Mutating a minibinder against a Dictyostelium GST domain

The target was the GST C-terminal domain of the glutathione S-transferase domain-containing protein DDB_G0273153/DDB_G0273923 from Dictyostelium discoideum: SLQESARVDDIVESVLEIIEEYVLPIINSNIINEEITKLLCTHFNDFENQLSKSTFSAGDSTTLADLYLFILYDITLRYLENHGHLAHHFNEKYPHLERLKLHFLSNKSVSEFINSNNINSQS

The starting design was a three-helix minibinder of 66 residues: MRRRRRRSSRRAVRLVRFFIEAALNSANSRFARESGLRVAFHFIVFTGDVSEELYRLYRELRRLAR

The site was mostly helical. Binder helix 1 lay along an acidic stretch of the target, where D9, E13 and E20 flanked the nonpolar V12, L16 and I19. The following binder loop met target I27 and N28. Helix 2 crossed target I71, D74, I75 and R78 to reach a hydrophobic patch around F104, V110 and F113, which helix 3 also touched.

No experiments were involved: all structures and binding effects are computational predictions. Each mutant was built from the baseline, the best design so far, and compared with it. Mutations always refer to the binder.

R4N+L37W made predicted affinity fall sharply. Binder R4 in helix 1 had no stable partner, and L37 in helix 2 only grazed target F113. The mutant could not be placed reliably on the target. Such sparse contacts do not explain the loss, and neither mutation can be singled out.

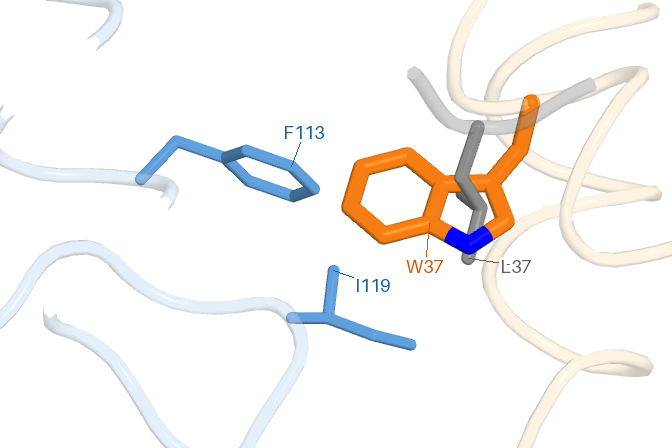
L37W near target F113 and I119, with the old side chain gray, the new one orange and target residues blue. Only one of the repeated predictions is pictured each time, with dashes for its possible hydrogen bonds; the discussion ignores those that don't recur across predictions.

R14I was computed to be strongly unfavorable. The arginine in helix 1 had formed a salt bridge with target E20, and without it no dependable binding mode emerged. Isoleucine is short and uncharged, so the result suggests that this carboxylate needed a positive partner.

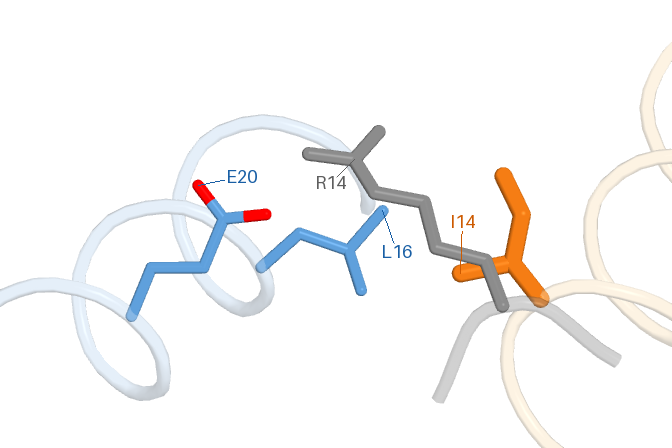
R14I overlaid on the earlier pose, with target L16 and E20.

S35T scored about level with the baseline. In helix 2, serine and threonine both rested against target I75 and hydrogen-bonded to target R78. The hydroxyl was preserved and the extra methyl group brought no evident benefit, so serine stayed.

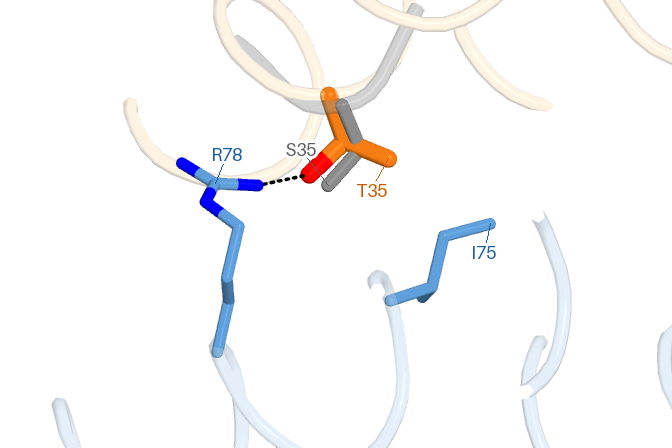
S35T beside target I75 and R78.

S35V+F41Y scored far below the baseline, with no trustworthy model of the complex. Valine resembles threonine in shape but lacks the hydroxyl that bonded to target R78. Tyrosine added a hydroxyl to a helix 2 ring that had lain against target S109, V110 and F113. Either losing a polar bond or burying a new polar group could have been costly.

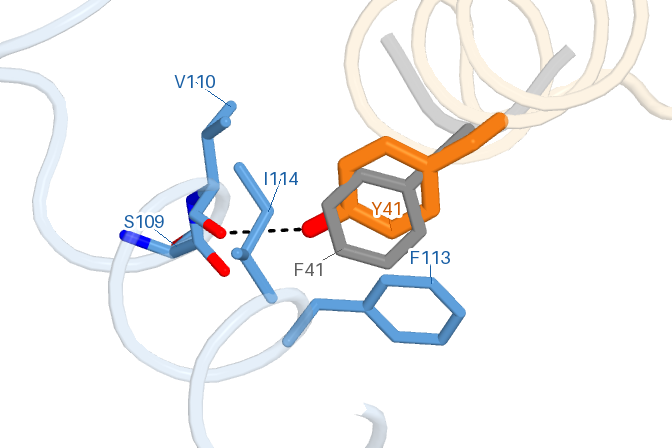
F41Y with target S109, V110, F113 and I114.

With E34Y+F46Y, predicted affinity decreased greatly, and the binder's placement became uncertain. Both positions lay in helix 2. Binder E34 gave up the charge that had paired with target R78, while F46 acquired a hydroxyl where it had met target F104, N107 and V110. The two effects could not be separated here.

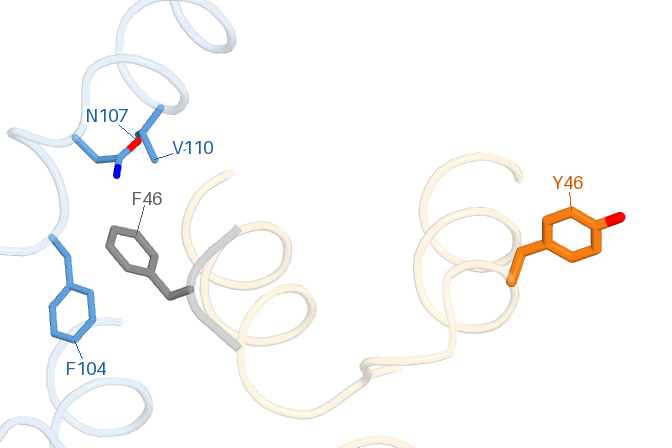
F46Y superimposed on the earlier pose, with target F104, N107 and V110.

S29P increased predicted affinity and became the baseline. Neither residue at this position, the start of helix 2, held a lasting contact with the target. Nearby, however, binder A27 gained a backbone-to-backbone hydrogen bond with target N28 and a contact with the target's own S29. Proline restricts the backbone and is often comfortable at the beginning of a helix, so it may have steadied the preceding loop in a useful shape.

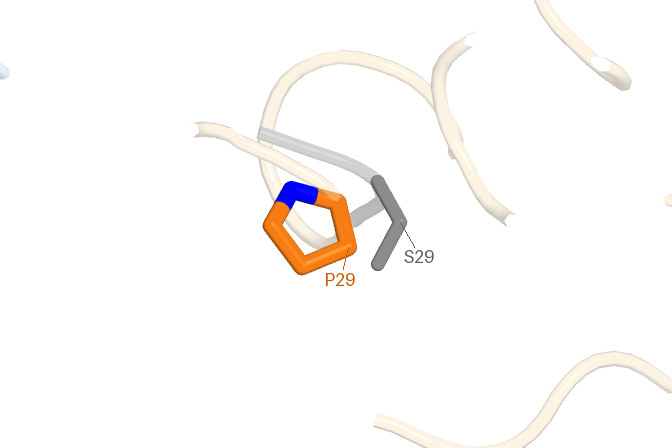
S29P, with no target residue near enough to be drawn.

The E34F mutant was expected to be a much weaker binder. Phenylalanine could not replace the glutamate's salt bridge to target R78, and no convincing complex was obtained. Because the mutation came alone, it pointed to the charge pair as important, although the bulky ring may also have interfered.

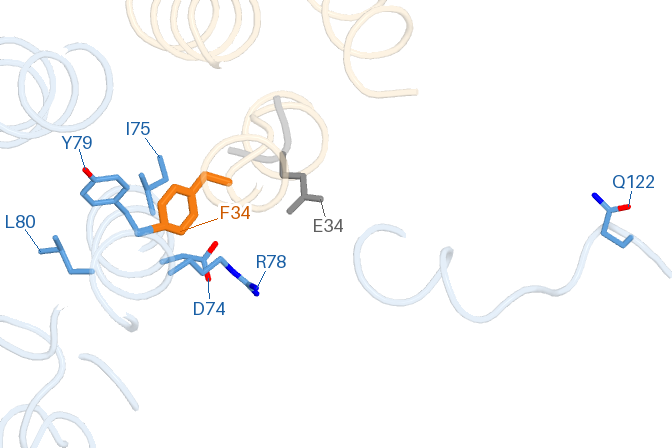
E34F with target residues including D74, I75, R78 and Y79.

F31Y+R66A was computed to be highly unfavorable. Binder F31 in helix 2 had nestled among target I27, I75, R78 and Y79. Tyrosine hydrogen-bonded to the backbone of I75 and Y79 but lost the packing against I75, and binder S35 lost its bond to target R78. Terminal position 66 had no stable contact either way, making F31Y the likelier cause, though it was not isolated. New hydrogen bonds need not repay the interactions they displace.

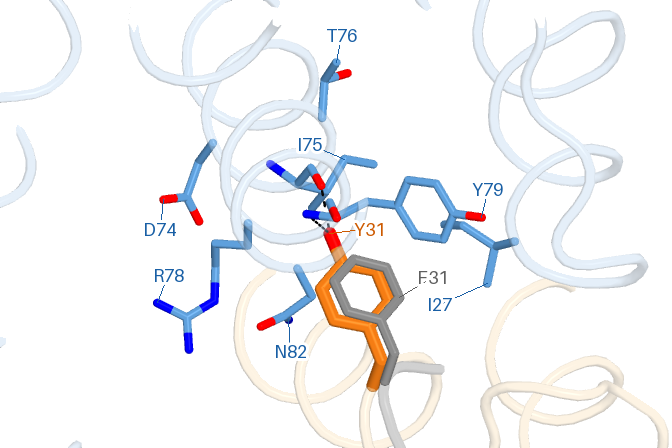
F31Y among target residues including I27, I75, R78 and Y79.

Predicted affinity rose with F41M, which joined S29P in the baseline. Methionine kept the phenylalanine's contacts with target V110 and F113 and also reached I114. Elsewhere in helix 2, binder S35 gained contact with target I75, and binder F46 with target L64. A flexible nonpolar chain probably followed this patch more closely than a rigid ring, letting the helix settle.

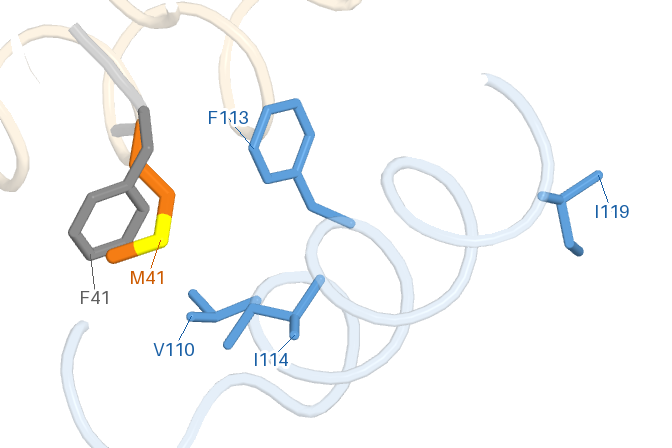
F41M with target V110, F113, I114 and I119.

R14I+A27Y scored far below the baseline and left the binding geometry unresolved. It again removed the salt bridge to target E20, and it put a large ring where binder A27 had fitted against target N28 and S29. Since R14I had been damaging alone, little can be concluded about the tyrosine.

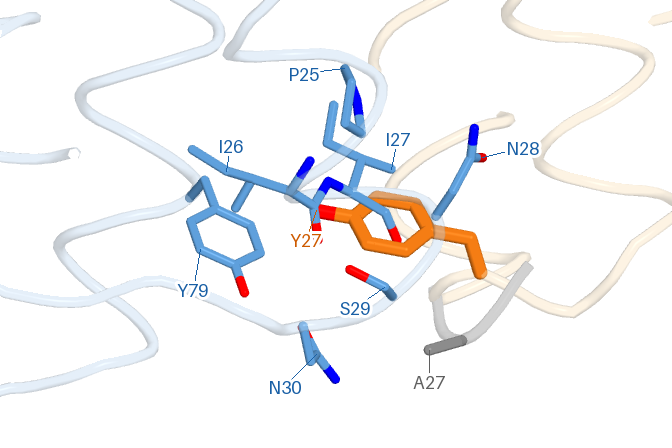
A27Y overlaid on the earlier pose, with target P25 through N30 and Y79.

F18R+A40L was computed to be favorable, and both mutations were carried forward. In helix 1, R18 retained the phenylalanine's contacts with target E20 and L24 and added a salt bridge to E20, while binder R14 lost its own. Arginine suits such a boundary because its hydrocarbon stem can pack while its tip pairs with an acid. Binder N28 also gained a hydrogen bond to target H83, and binder V45 lost contact with target F113. L40 in helix 2 had no persistent target partner, so R18 offers the more direct explanation, but the leucine may have contributed through the binder's fold.

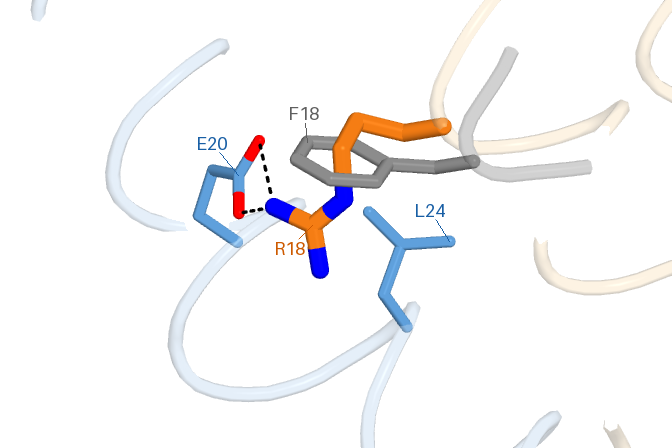
F18R beside target E20 and L24.

When E34F was repeated on this baseline, predicted affinity again fell steeply. Binder E34 had both leaned on target R78 and paired with its charge, and the mutant had no reliable docked arrangement. The gains elsewhere had apparently not made that glutamate dispensable.

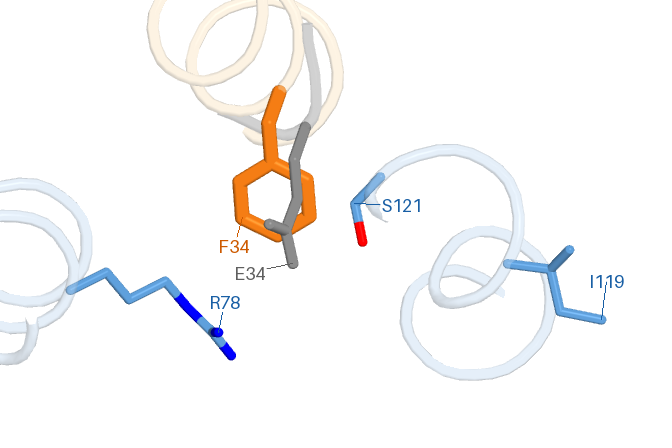
E34F with target R78, I119 and S121.

T47E decreased predicted affinity. In helix 2, both threonine and glutamate only brushed target L64. Binder I44 gained contact with target F113, while the backbone of binder A12 lost its hydrogen bond to target Y68. A charge beside a nonpolar surface may have been unwelcome, but the contacts give no firm explanation.

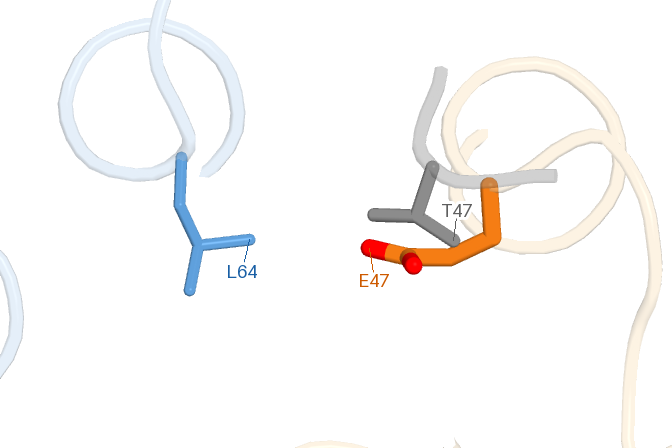
T47E near target L64.

S8E left predicted affinity essentially unchanged and was not kept. The serine in helix 1 had skimmed target L64 and Y68. Glutamate made fuller contact with L64 but brought its negative charge close to target D9. The salt bridge from binder R11 to D9 disappeared, as did the bond from binder A12 to Y68. Either the added packing offset these losses or they mattered little.

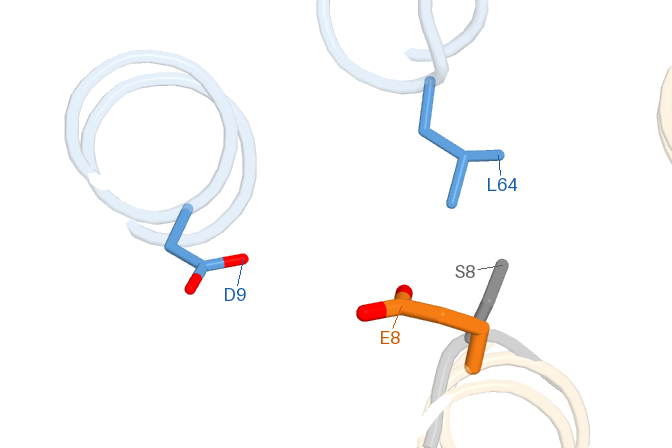
S8E with target D9 and L64.

S26T was expected to give a far weaker binder. The loop serine had sat against target N28. Threonine kept that contact and added hydrogen bonds to the backbone of target I27 and N28, but binder A27 lost contact with target S29. The branched side chain may have distorted a closely fitted loop, although the contacts alone do not account for so large a drop. The same substitution had been neutral at helical position 35.

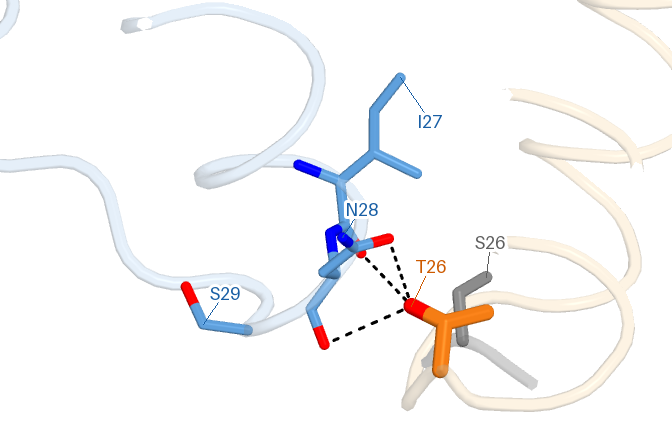
S26T beside target I27, N28 and S29.

R11S+E34F caused a large decrease in predicted affinity. Binder R11 in helix 1 had bridged to target D9 and E13 and lain across V12 and L16, whereas serine made only glancing contact with target L16 and Y68. Binder F34 scarcely reached target R78. The binder shifted, and its L15 lost contact with target L16. E34F had already been harmful alone, so the separate cost of R11S remained unknown.

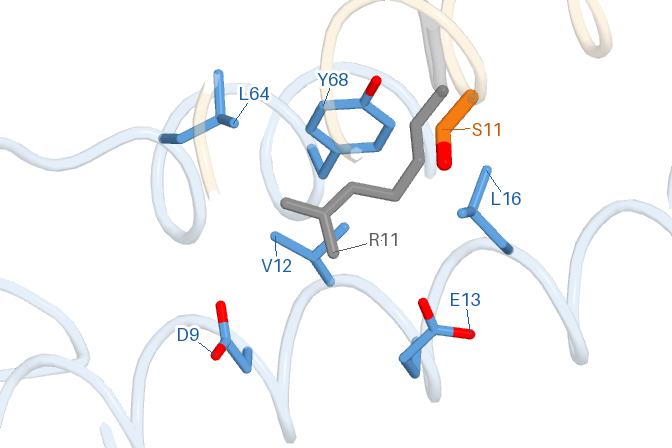
R11S with target D9, V12, E13, L16, L64 and Y68.

I44F was computed to be roughly neutral, and isoleucine was retained. Neither side chain at this helix 2 position engaged the target consistently, which probably explains why the larger ring made little difference.

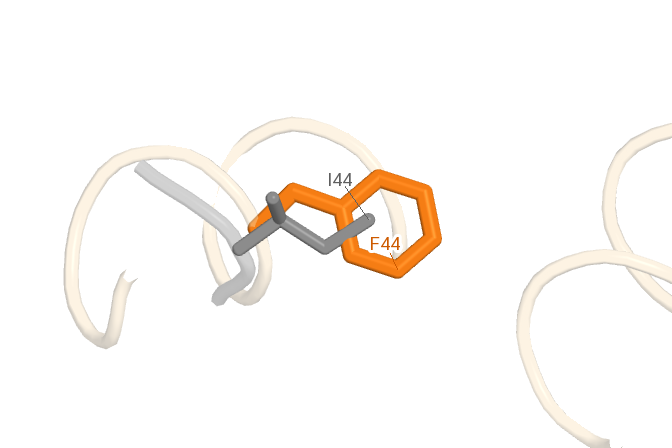
I44F, with no target residue within drawing range.

S26T+L37R scored far below the baseline, and its position on the target could not be established. Besides repeating the loop mutation, it put a charge where binder L37 had rested on target I119. S26T alone could account for the result, so the effect of the arginine was unclear.

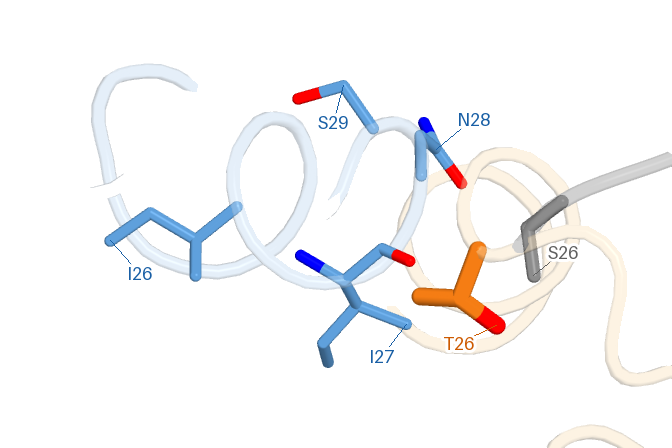
S26T superimposed on the earlier pose, with target I26, I27, N28 and S29.

With L37Q, predicted affinity held about steady, and the baseline was kept. Glutamine gave up the leucine's contact with target I119. Binder V45 regained contact with target F113, while binder Y58 lost a hydrogen bond to target N117. Nonpolar contact at position 37 thus appeared to be optional.

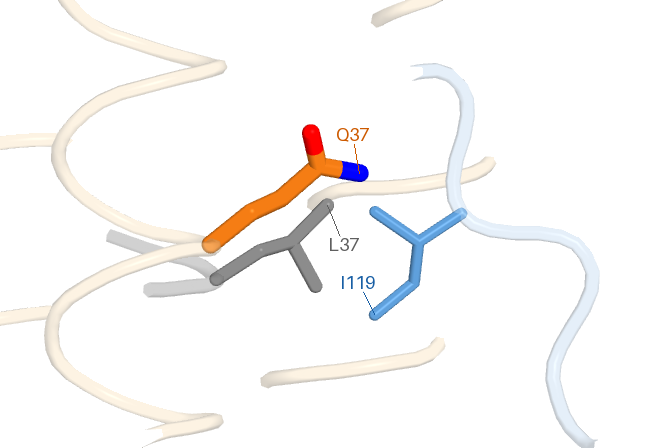
L37Q near target I119.

The best design overall carried F18R+S29P+A40L+F41M. Its interface was modelled with confidence, and it was expected to be a much stronger binder than the starting design.

Its sequence was: MRRRRRRSSRRAVRLVRRFIEAALNSANPRFARESGLRVLMHFIVFTGDVSEELYRLYRELRRLAR

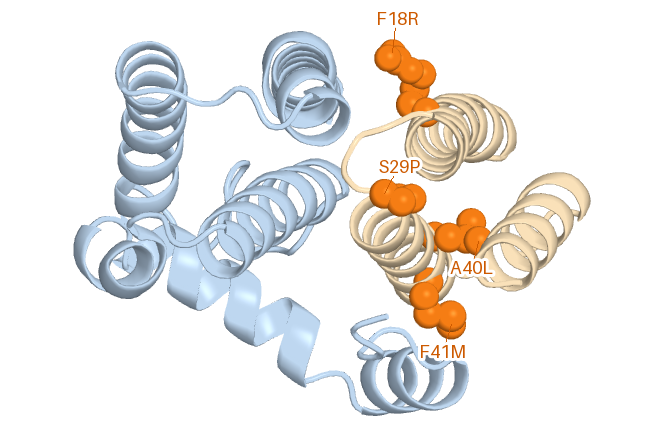
The whole final complex, with the target pale blue, the binder pale orange and the side chains of F18R, S29P, A40L and F41M as orange spheres.

The predictions favored a binder that matched the target's charges locally. On helix 1, R7 and R11 faced target D9, with R11 also reaching E13, and an arginine paired with target E20, first from position 14 and later from 18. On helix 2, E34 paired with target R78, supported by a small hydroxyl-bearing residue at 35, while R38 paired with target D74. Binder L15, F19, V39, H42, F43 and F46 supplied much of the packing, though none was varied alone. Flexible methionine was preferred to phenylalanine at 41, against target V110 and F113, and phenylalanine remained the safer choice at 31.

Around the loop facing target I27 to S29, the predictions favored serine at binder position 26 and proline at 29. Binder positions 8, 37 and 44 each tolerated a substitution without gain. The changes to avoid were leaving target E20 without a positive partner, replacing binder E34 with an aromatic residue, and introducing threonine at 26 or glutamate at 47.